The target is small ribosomal subunit protein eS24 from Methanomicrobia.

Target sequence: MDIKVLEEKKNPLLQRREVKFSVSHNLGTPSREEIKAKIAAYLNSKPELVIVDHMRSDFGRRETKGYAKIYETEEHMKKTETEHIVQRNAKKEPKKEGEEEKK

Starting nanobody, numbered sequentially along the chain: QVQLQESGGGLVQPGGSLRLSCAASGSISGIRAEGWYRQDPGKGRELVALIFKSGRTYYAGSVKGRFTISRDNAKNTVYLEMSSLKPEDTAVYYCNAFVVPSRYSAKDFWGQGTQVTVSS

Computed backbone of the complex, before any changes:
Amino acid sequence: MDIKVLEEKKNPLLQRREVKFSVSHNLGTPSREEIKAKIAAYLNSKPELVIVDHMRSDFGRRETKGYAKIYETEEHMKKTETEHIVQRNAKKEPKKEGEEEKK
Amino acid sequence: QVQLQESGGGLVQPGGSLRLSCAASGSISGIRAEGWYRQDPGKGRELVALIFKSGRTYYAGSVKGRFTISRDNAKNTVYLEMSSLKPEDTAVYYCNAFVVPSRYSAKDFWGQGTQVTVSS
């Protein structure tokens, strides 16, 4: 897929970057997981710090427009985002490393 | 312009192993992630694994624990070590490079594909 960044803003109050993007997809509509991974790569960030808030496909153009929020820490992300949004953006599988903060 | 050359596909029995290689050449300085997709006939491409410029990796749930992606920066080559192969891993595997040539755009580049067939 090809990504065009339409607008990028820093939001220092919420300690995040906000990105409006457009995706051209010649190989089918990309998944949320693929978009998160590629946005993280674009920003030199981590996929788990990226929230794709919403996406809208443009029929007939093979284009999807969306809005992503990229947080500085997972802690701040979880404080700021609703549980519903976090779950929609979470991976389907359990954590690979099994690393868990017990504190 | 990034050029990607895959190798290492083939026929293997269930439970077997293969190693795919992807050599990158051309304008490689803008690469932010590299990896592998796979595609069954009549279906869209599925992301299998990525390795980021930082060295961090991502795996699809269906291959986690069985596949390992790595990069040799000296050779500009990315590897996919596939083990415990199953018939459902049968697909054309495409090498992928994700390039950020400018602040406002990013683009996928693709290899030609290499067939992996897992059959008894």

All structures here are predicted, and every binding outcome is computed from their interfaces rather than measured.

## Mutant 1

The starting nanobody receives four replacements: arginine 32 to lysine, leucine 50 to alanine, phenylalanine 52 to tyrosine and aspartate 108 to glutamate. The original residues contact the target at Ala41 and Tyr42, Lys38, Pro47, and Met1 and Lys38, respectively. Predicted binding is greatly reduced. No reliable complex emerges, so the cause is unresolved, and the starting nanobody remains the working design.

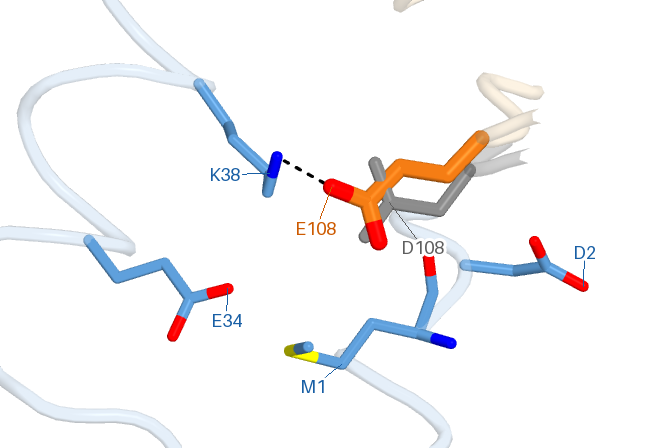
Aspartate 108 to glutamate near target Met1 and Lys38, with the old side chain gray, the new orange and target residues blue. The close-ups each come from a single predicted structure, whose polar contacts are dashed; the description keeps to bonds found in a majority of the models.

## Mutant 2

Leucine 50 to valine and tyrosine 58 to valine shrink residues resting on target Lys38 and Lys91. Arginine 103 to tyrosine alters one whose backbone hydrogen-bonds to target Tyr42. Predicted affinity falls sharply, and the mutant is discarded. Its placement is uncertain, but shorter side chains may leave gaps.

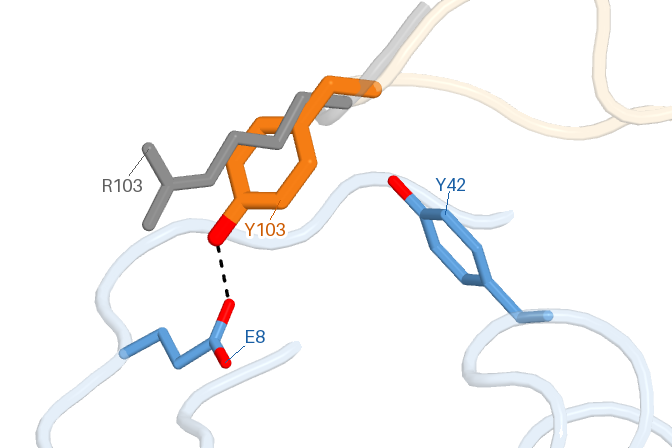
Arginine 103 to tyrosine, with target Glu8 and Tyr42.

## Mutant 3

Phenylalanine 52 to tyrosine and arginine 56 to alanine alter CDR2, where Phe52 touches target Pro47 and Arg56 pairs with target Glu48 beside Lys46. Serine 105 to glutamate and lysine 107 to arginine lie by target Ile3 and Asp2. The combination is predicted to strengthen binding and becomes the working design. Tyr52 adds contacts with target Ala40 and the Ala37 backbone, while Ala56 sheds both the salt bridge and the like-charge neighbor. Either change could contribute.

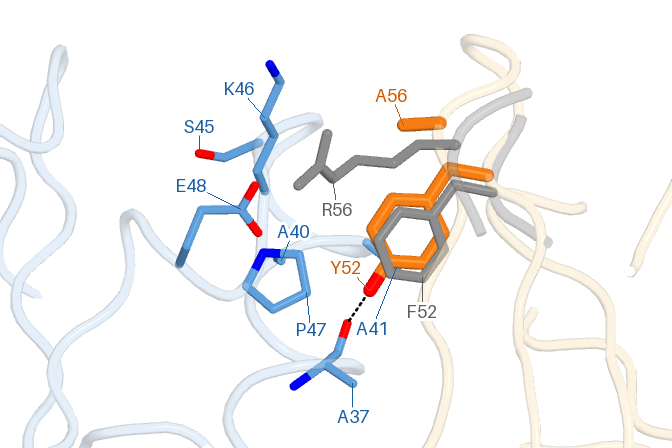
Phenylalanine 52 to tyrosine and arginine 56 to alanine, near target Ala37, Lys46 and Pro47.

## Mutant 4

Leucine 50 to phenylalanine and tyrosine 58 to valine change packing against target Lys38 and Pro47. Tyrosine 59 to histidine and asparagine 96 to valine affect hydrogen-bond partners of target Lys91 and Lys38. The set is predicted to weaken binding and is dropped. Packing at 50 and 58 persists, but both hydrogen bonds disappear, plausibly explaining the loss; valine offers lysine no polar partner.

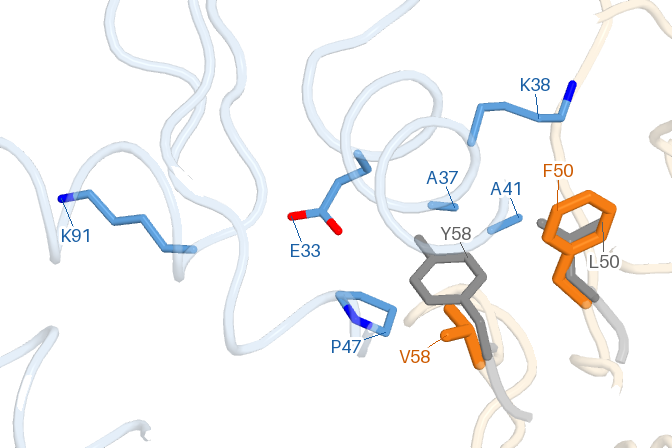
Leucine 50 to phenylalanine and tyrosine 58 to valine, near target Lys38 and Pro47.

## Mutant 5

Leucine 50 to alanine, tyrosine 52 to aspartate and tyrosine 59 to phenylalanine alter residues contacting, respectively, target Lys38, the Ala37/Ala40/Pro47 patch and Lys91. They are predicted to be very harmful and are rejected. No dependable pose results, though a charged aspartate probably suits that nonpolar patch poorly.

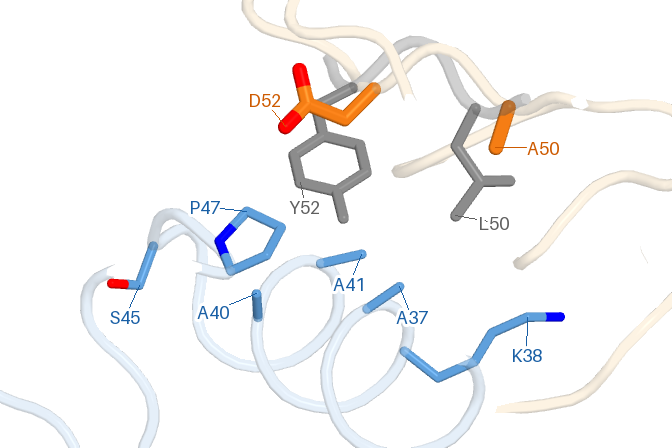
Tyrosine 52 to aspartate and leucine 50 to alanine, near target Ala37, Lys38 and Pro47.

## Mutant 6

Arginine 103 to glutamate, tyrosine 104 to histidine and glutamate 105 to tyrosine change CDR3. The first two residues bond through their backbones to target Tyr42 and Val5, and the third grazes target Ile3. Predicted binding is unchanged, and the working design stands. Both bonds survive, which may explain the tolerance, while added contacts with target Asp2 and Tyr42 bring no evident net gain.

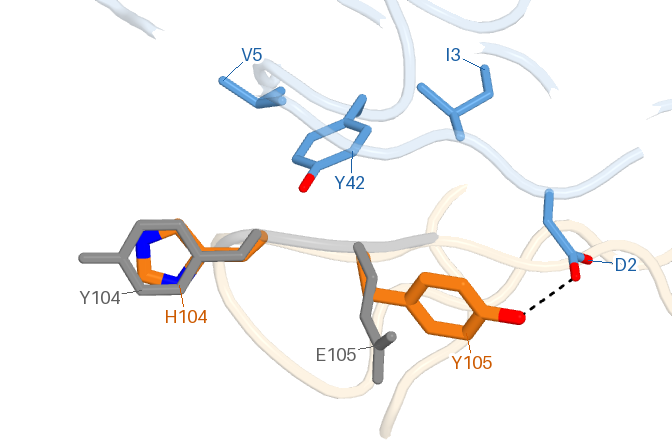
Tyrosine 104 to histidine and glutamate 105 to tyrosine, near target Asp2, Val5 and Tyr42.

## Mutant 7

Serine 54 to asparagine and threonine 57 to leucine, at sites without stable contacts, accompany tyrosine 104 to histidine opposite target Val5. Predicted affinity rises, and all three are carried forward. His104 retains the backbone bond and Leu57 stays unengaged. Asn54 is the likeliest contributor, its longer amide side chain hydrogen-bonding to the target backbone at Asn44 and Ser45.

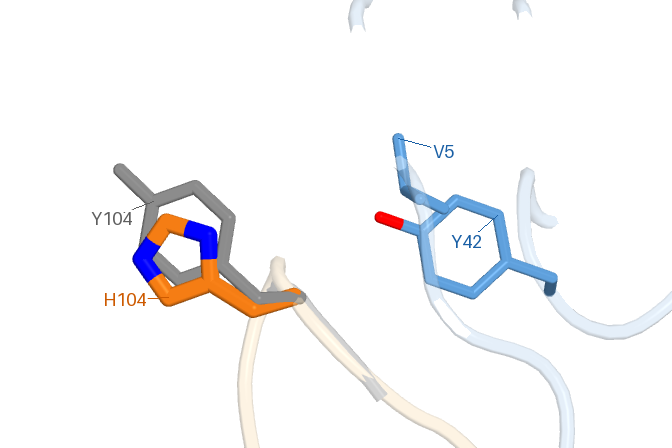
Tyrosine 104 to histidine, with target Val5 and Tyr42.

## Mutant 8

Tyrosine 52 to phenylalanine removes the hydroxyl bonded to target Ala37. Histidine 104 to tyrosine and glutamate 105 to arginine lie along target Ile3 to Val5. The mutant is predicted to be harmless but is not adopted. Phe52 preserves the packing, and Arg105 forms a salt bridge with target Asp2. Either the ring matters more than its hydroxyl, or the changes offset each other.

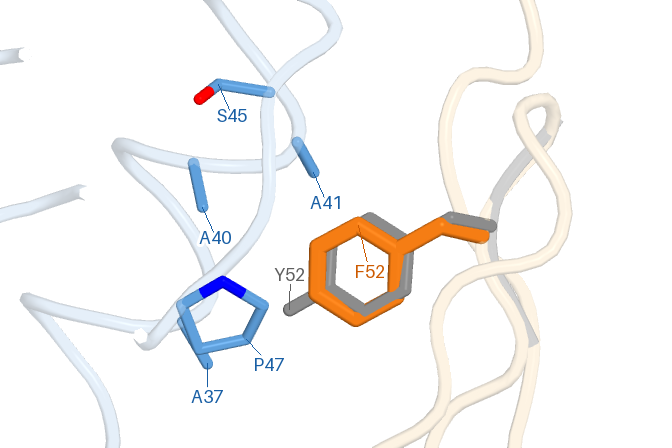
Tyrosine 52 to phenylalanine, near target Ala37, Ala40, Ala41 and Pro47.

## Mutant 9

Valine 100 to leucine, proline 101 to isoleucine and serine 102 to threonine reshape CDR3. Val100 rests on target Tyr42, Ser102 skims it, and Pro101 has no lasting partner. Together they are predicted to boost binding, and they enter the working design. Only Leu100 holds contact with Tyr42, while binder Glu105 settles against target Asp2 and Lys4. A larger aliphatic group or a relaxed loop may help, but the contacts do not decide.

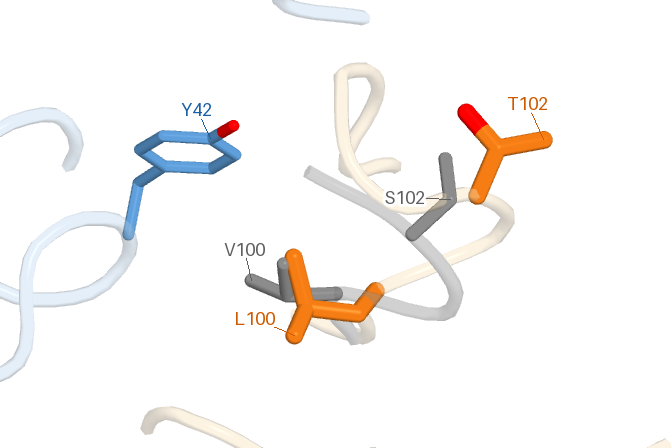
Valine 100 to leucine and serine 102 to threonine, beside target Tyr42.

## Mutant 10

Leucine 50 to asparagine, phenylalanine 98 to tyrosine and leucine 100 to valine alter nonpolar contacts with target Lys38 and Tyr42; Phe98 also touches target Ile3 and Ala41. Predicted binding is strongly reduced, and none is kept. Asn50 leaves Lys38, Tyr98 loses Ala41 and Tyr42, and framework Tyr37 and Arg45 lose contacts too. Added polarity probably disturbs this closely packed region.

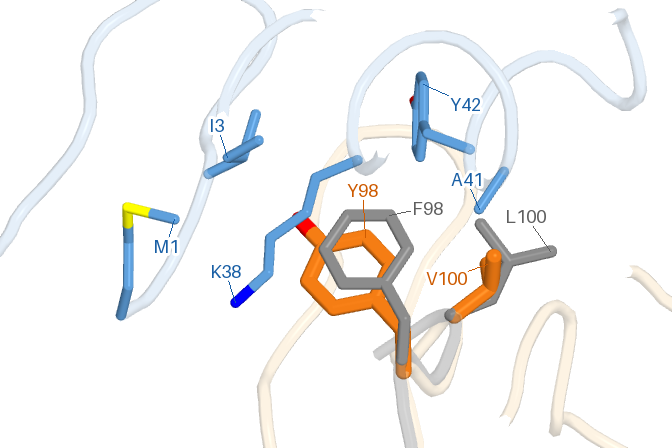
Phenylalanine 98 to tyrosine and leucine 100 to valine near target Lys38 and Tyr42, with the old binder overlaid on the new pose.

## Mutant 11

Arginine 103 to methionine and alanine 106 to serine affect backbone partners of target Tyr42 and Ile3. Aspartate 108 to arginine reverses the charge paired with target Lys38. The mutant is predicted to diminish binding severely and is set aside. No trustworthy pose is found, but repulsion from Lys38 is a reasonable suspect.

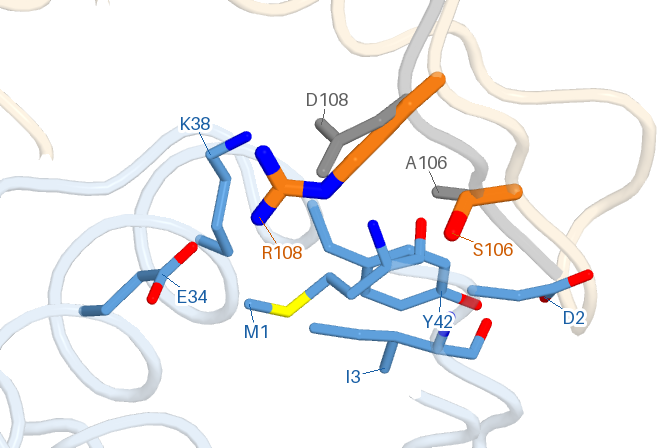
Aspartate 108 to arginine and alanine 106 to serine, overlaid on the earlier pose near target Ile3 and Lys38.

## Mutant 12

Tyrosine 52 to lysine, arginine 103 to lysine and aspartate 108 to asparagine alter contacts with the target's Ala37 to Pro47 patch, Tyr42, and Met1 and Lys38, respectively. Predicted affinity falls steeply, so the working design stays. The binder shifts: Lys52 touches only target Ala41, and Asn108 hydrogen-bonds to Lys38 without a salt bridge. Losing both ring and charge probably loosens the interface.

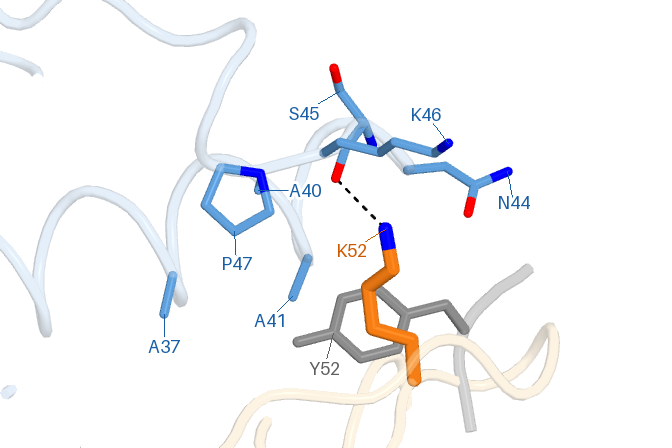
Tyrosine 52 to lysine, near target Ala37, Ala41 and Pro47.

## Mutant 13

Isoleucine 28 to threonine and glutamate 34 to methionine change unengaged CDR1 residues. Lysine 53 to arginine sits marginally against target Asn44, and arginine 103 to glutamate at the backbone bond to target Tyr42. Predicted binding is essentially unchanged, and the set is not retained. These sites keep their roles, suggesting that their side chains contribute little.

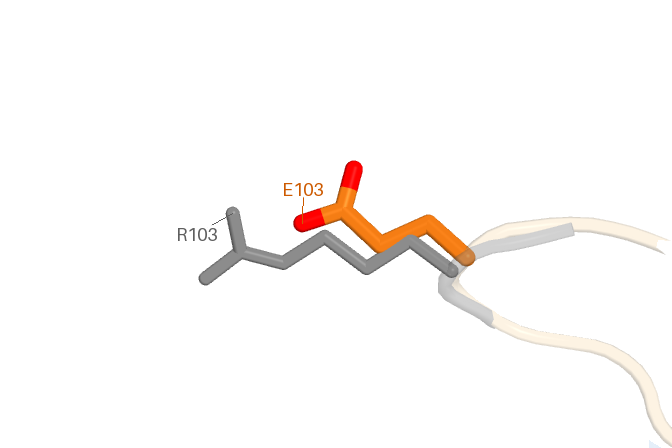
Arginine 103 to glutamate, with no target residue close enough to draw.

## Mutant 14

Arginine 32 to histidine, tyrosine 52 to threonine, phenylalanine 98 to tryptophan and aspartate 108 to lysine change three residues touching target Ala41 and one paired with target Lys38. The combination is predicted to weaken binding greatly and is discarded. Without a credible pose, crowding, lost packing and charge repulsion all remain possible causes.

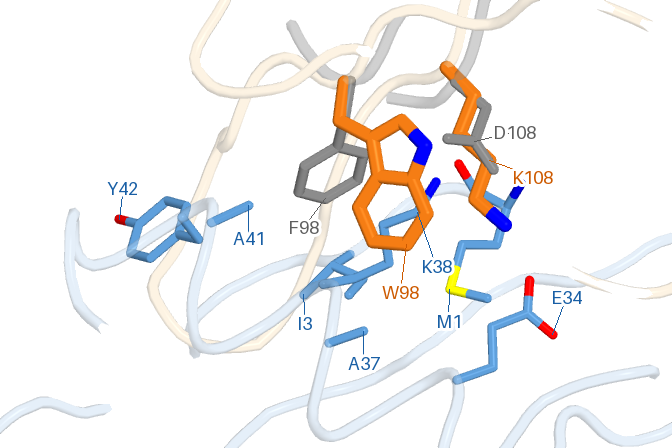
Phenylalanine 98 to tryptophan and aspartate 108 to lysine, overlaid on the earlier pose near target Lys38 and Ala41.

## Mutant 15

Glycine 30 to leucine, glutamate 34 to methionine and glycine 55 to aspartate involve binder positions without steady partners; lysine 53 to arginine again borders target Asn44. Predicted affinity holds level, and the working design is kept. The new residues engage the target no further, which probably explains the indifference.

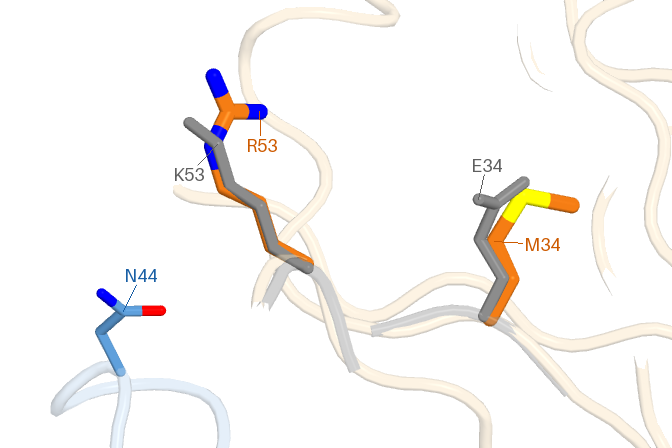
Lysine 53 to arginine and glutamate 34 to methionine, with target Asn44.

## Mutant 16

Alanine 33 to phenylalanine enlarges a residue grazing target Ala41. Asparagine 54 to aspartate alters the partner of target Asn44 and Ser45, and glutamate 105 to glycine removes packing on target Asp2 and Lys4. Predicted binding is much reduced, and the mutant is rejected. Its pose is unresolved, though phenylalanine may crowd the helix and aspartate cannot donate hydrogen bonds to backbone carbonyls.

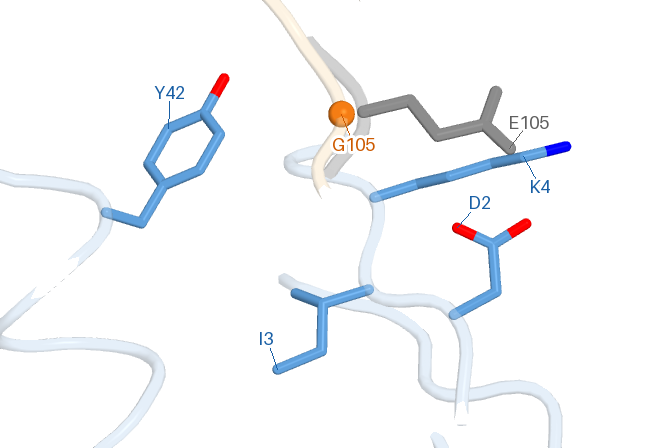
Glutamate 105 to glycine, near target Asp2 and Lys4.

## What the predictions favor

The best design combines the replacements of mutants 3, 7 and 9, with a confidently modelled interface and much stronger predicted binding than the start.

Final sequence: QVQLQESGGGLVQPGGSLRLSCAASGSISGIRAEGWYRQDPGKGRELVALIYKNGALYYAGSVKGRFTISRDNAKNTVYLEMSSLKPEDTAVYYCNAFVLITRHEARDFWGQGTQVTVSS

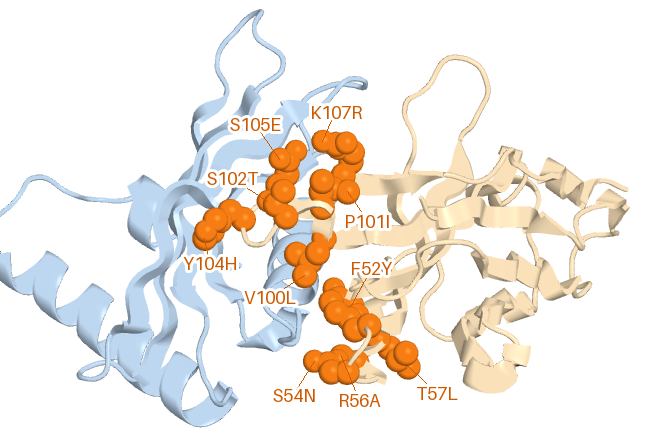
The final complex, with target pale blue, binder pale orange and replaced side chains as orange spheres.

Because replacements come in groups, individual preferences are inferences. Against the target's Ala37 to Tyr42 helix, the predictions favor nonpolar Leu50, Phe98 and Leu100 and an aromatic ring at binder position 52, supported by Tyr58 packing and an Asn54 amide at the following loop. Target Lys38 appears to want polar partners in binder Tyr37 and Asn96, and a charge partner in Asp108. CDR3 pairs with the target's first residues largely through backbone, so positions 103 and 104 accept some variety.

Mutants that replace Leu50, Phe98 or Asp108, or remove the ring at 52, all have poorer predicted binding, making these the changes to avoid.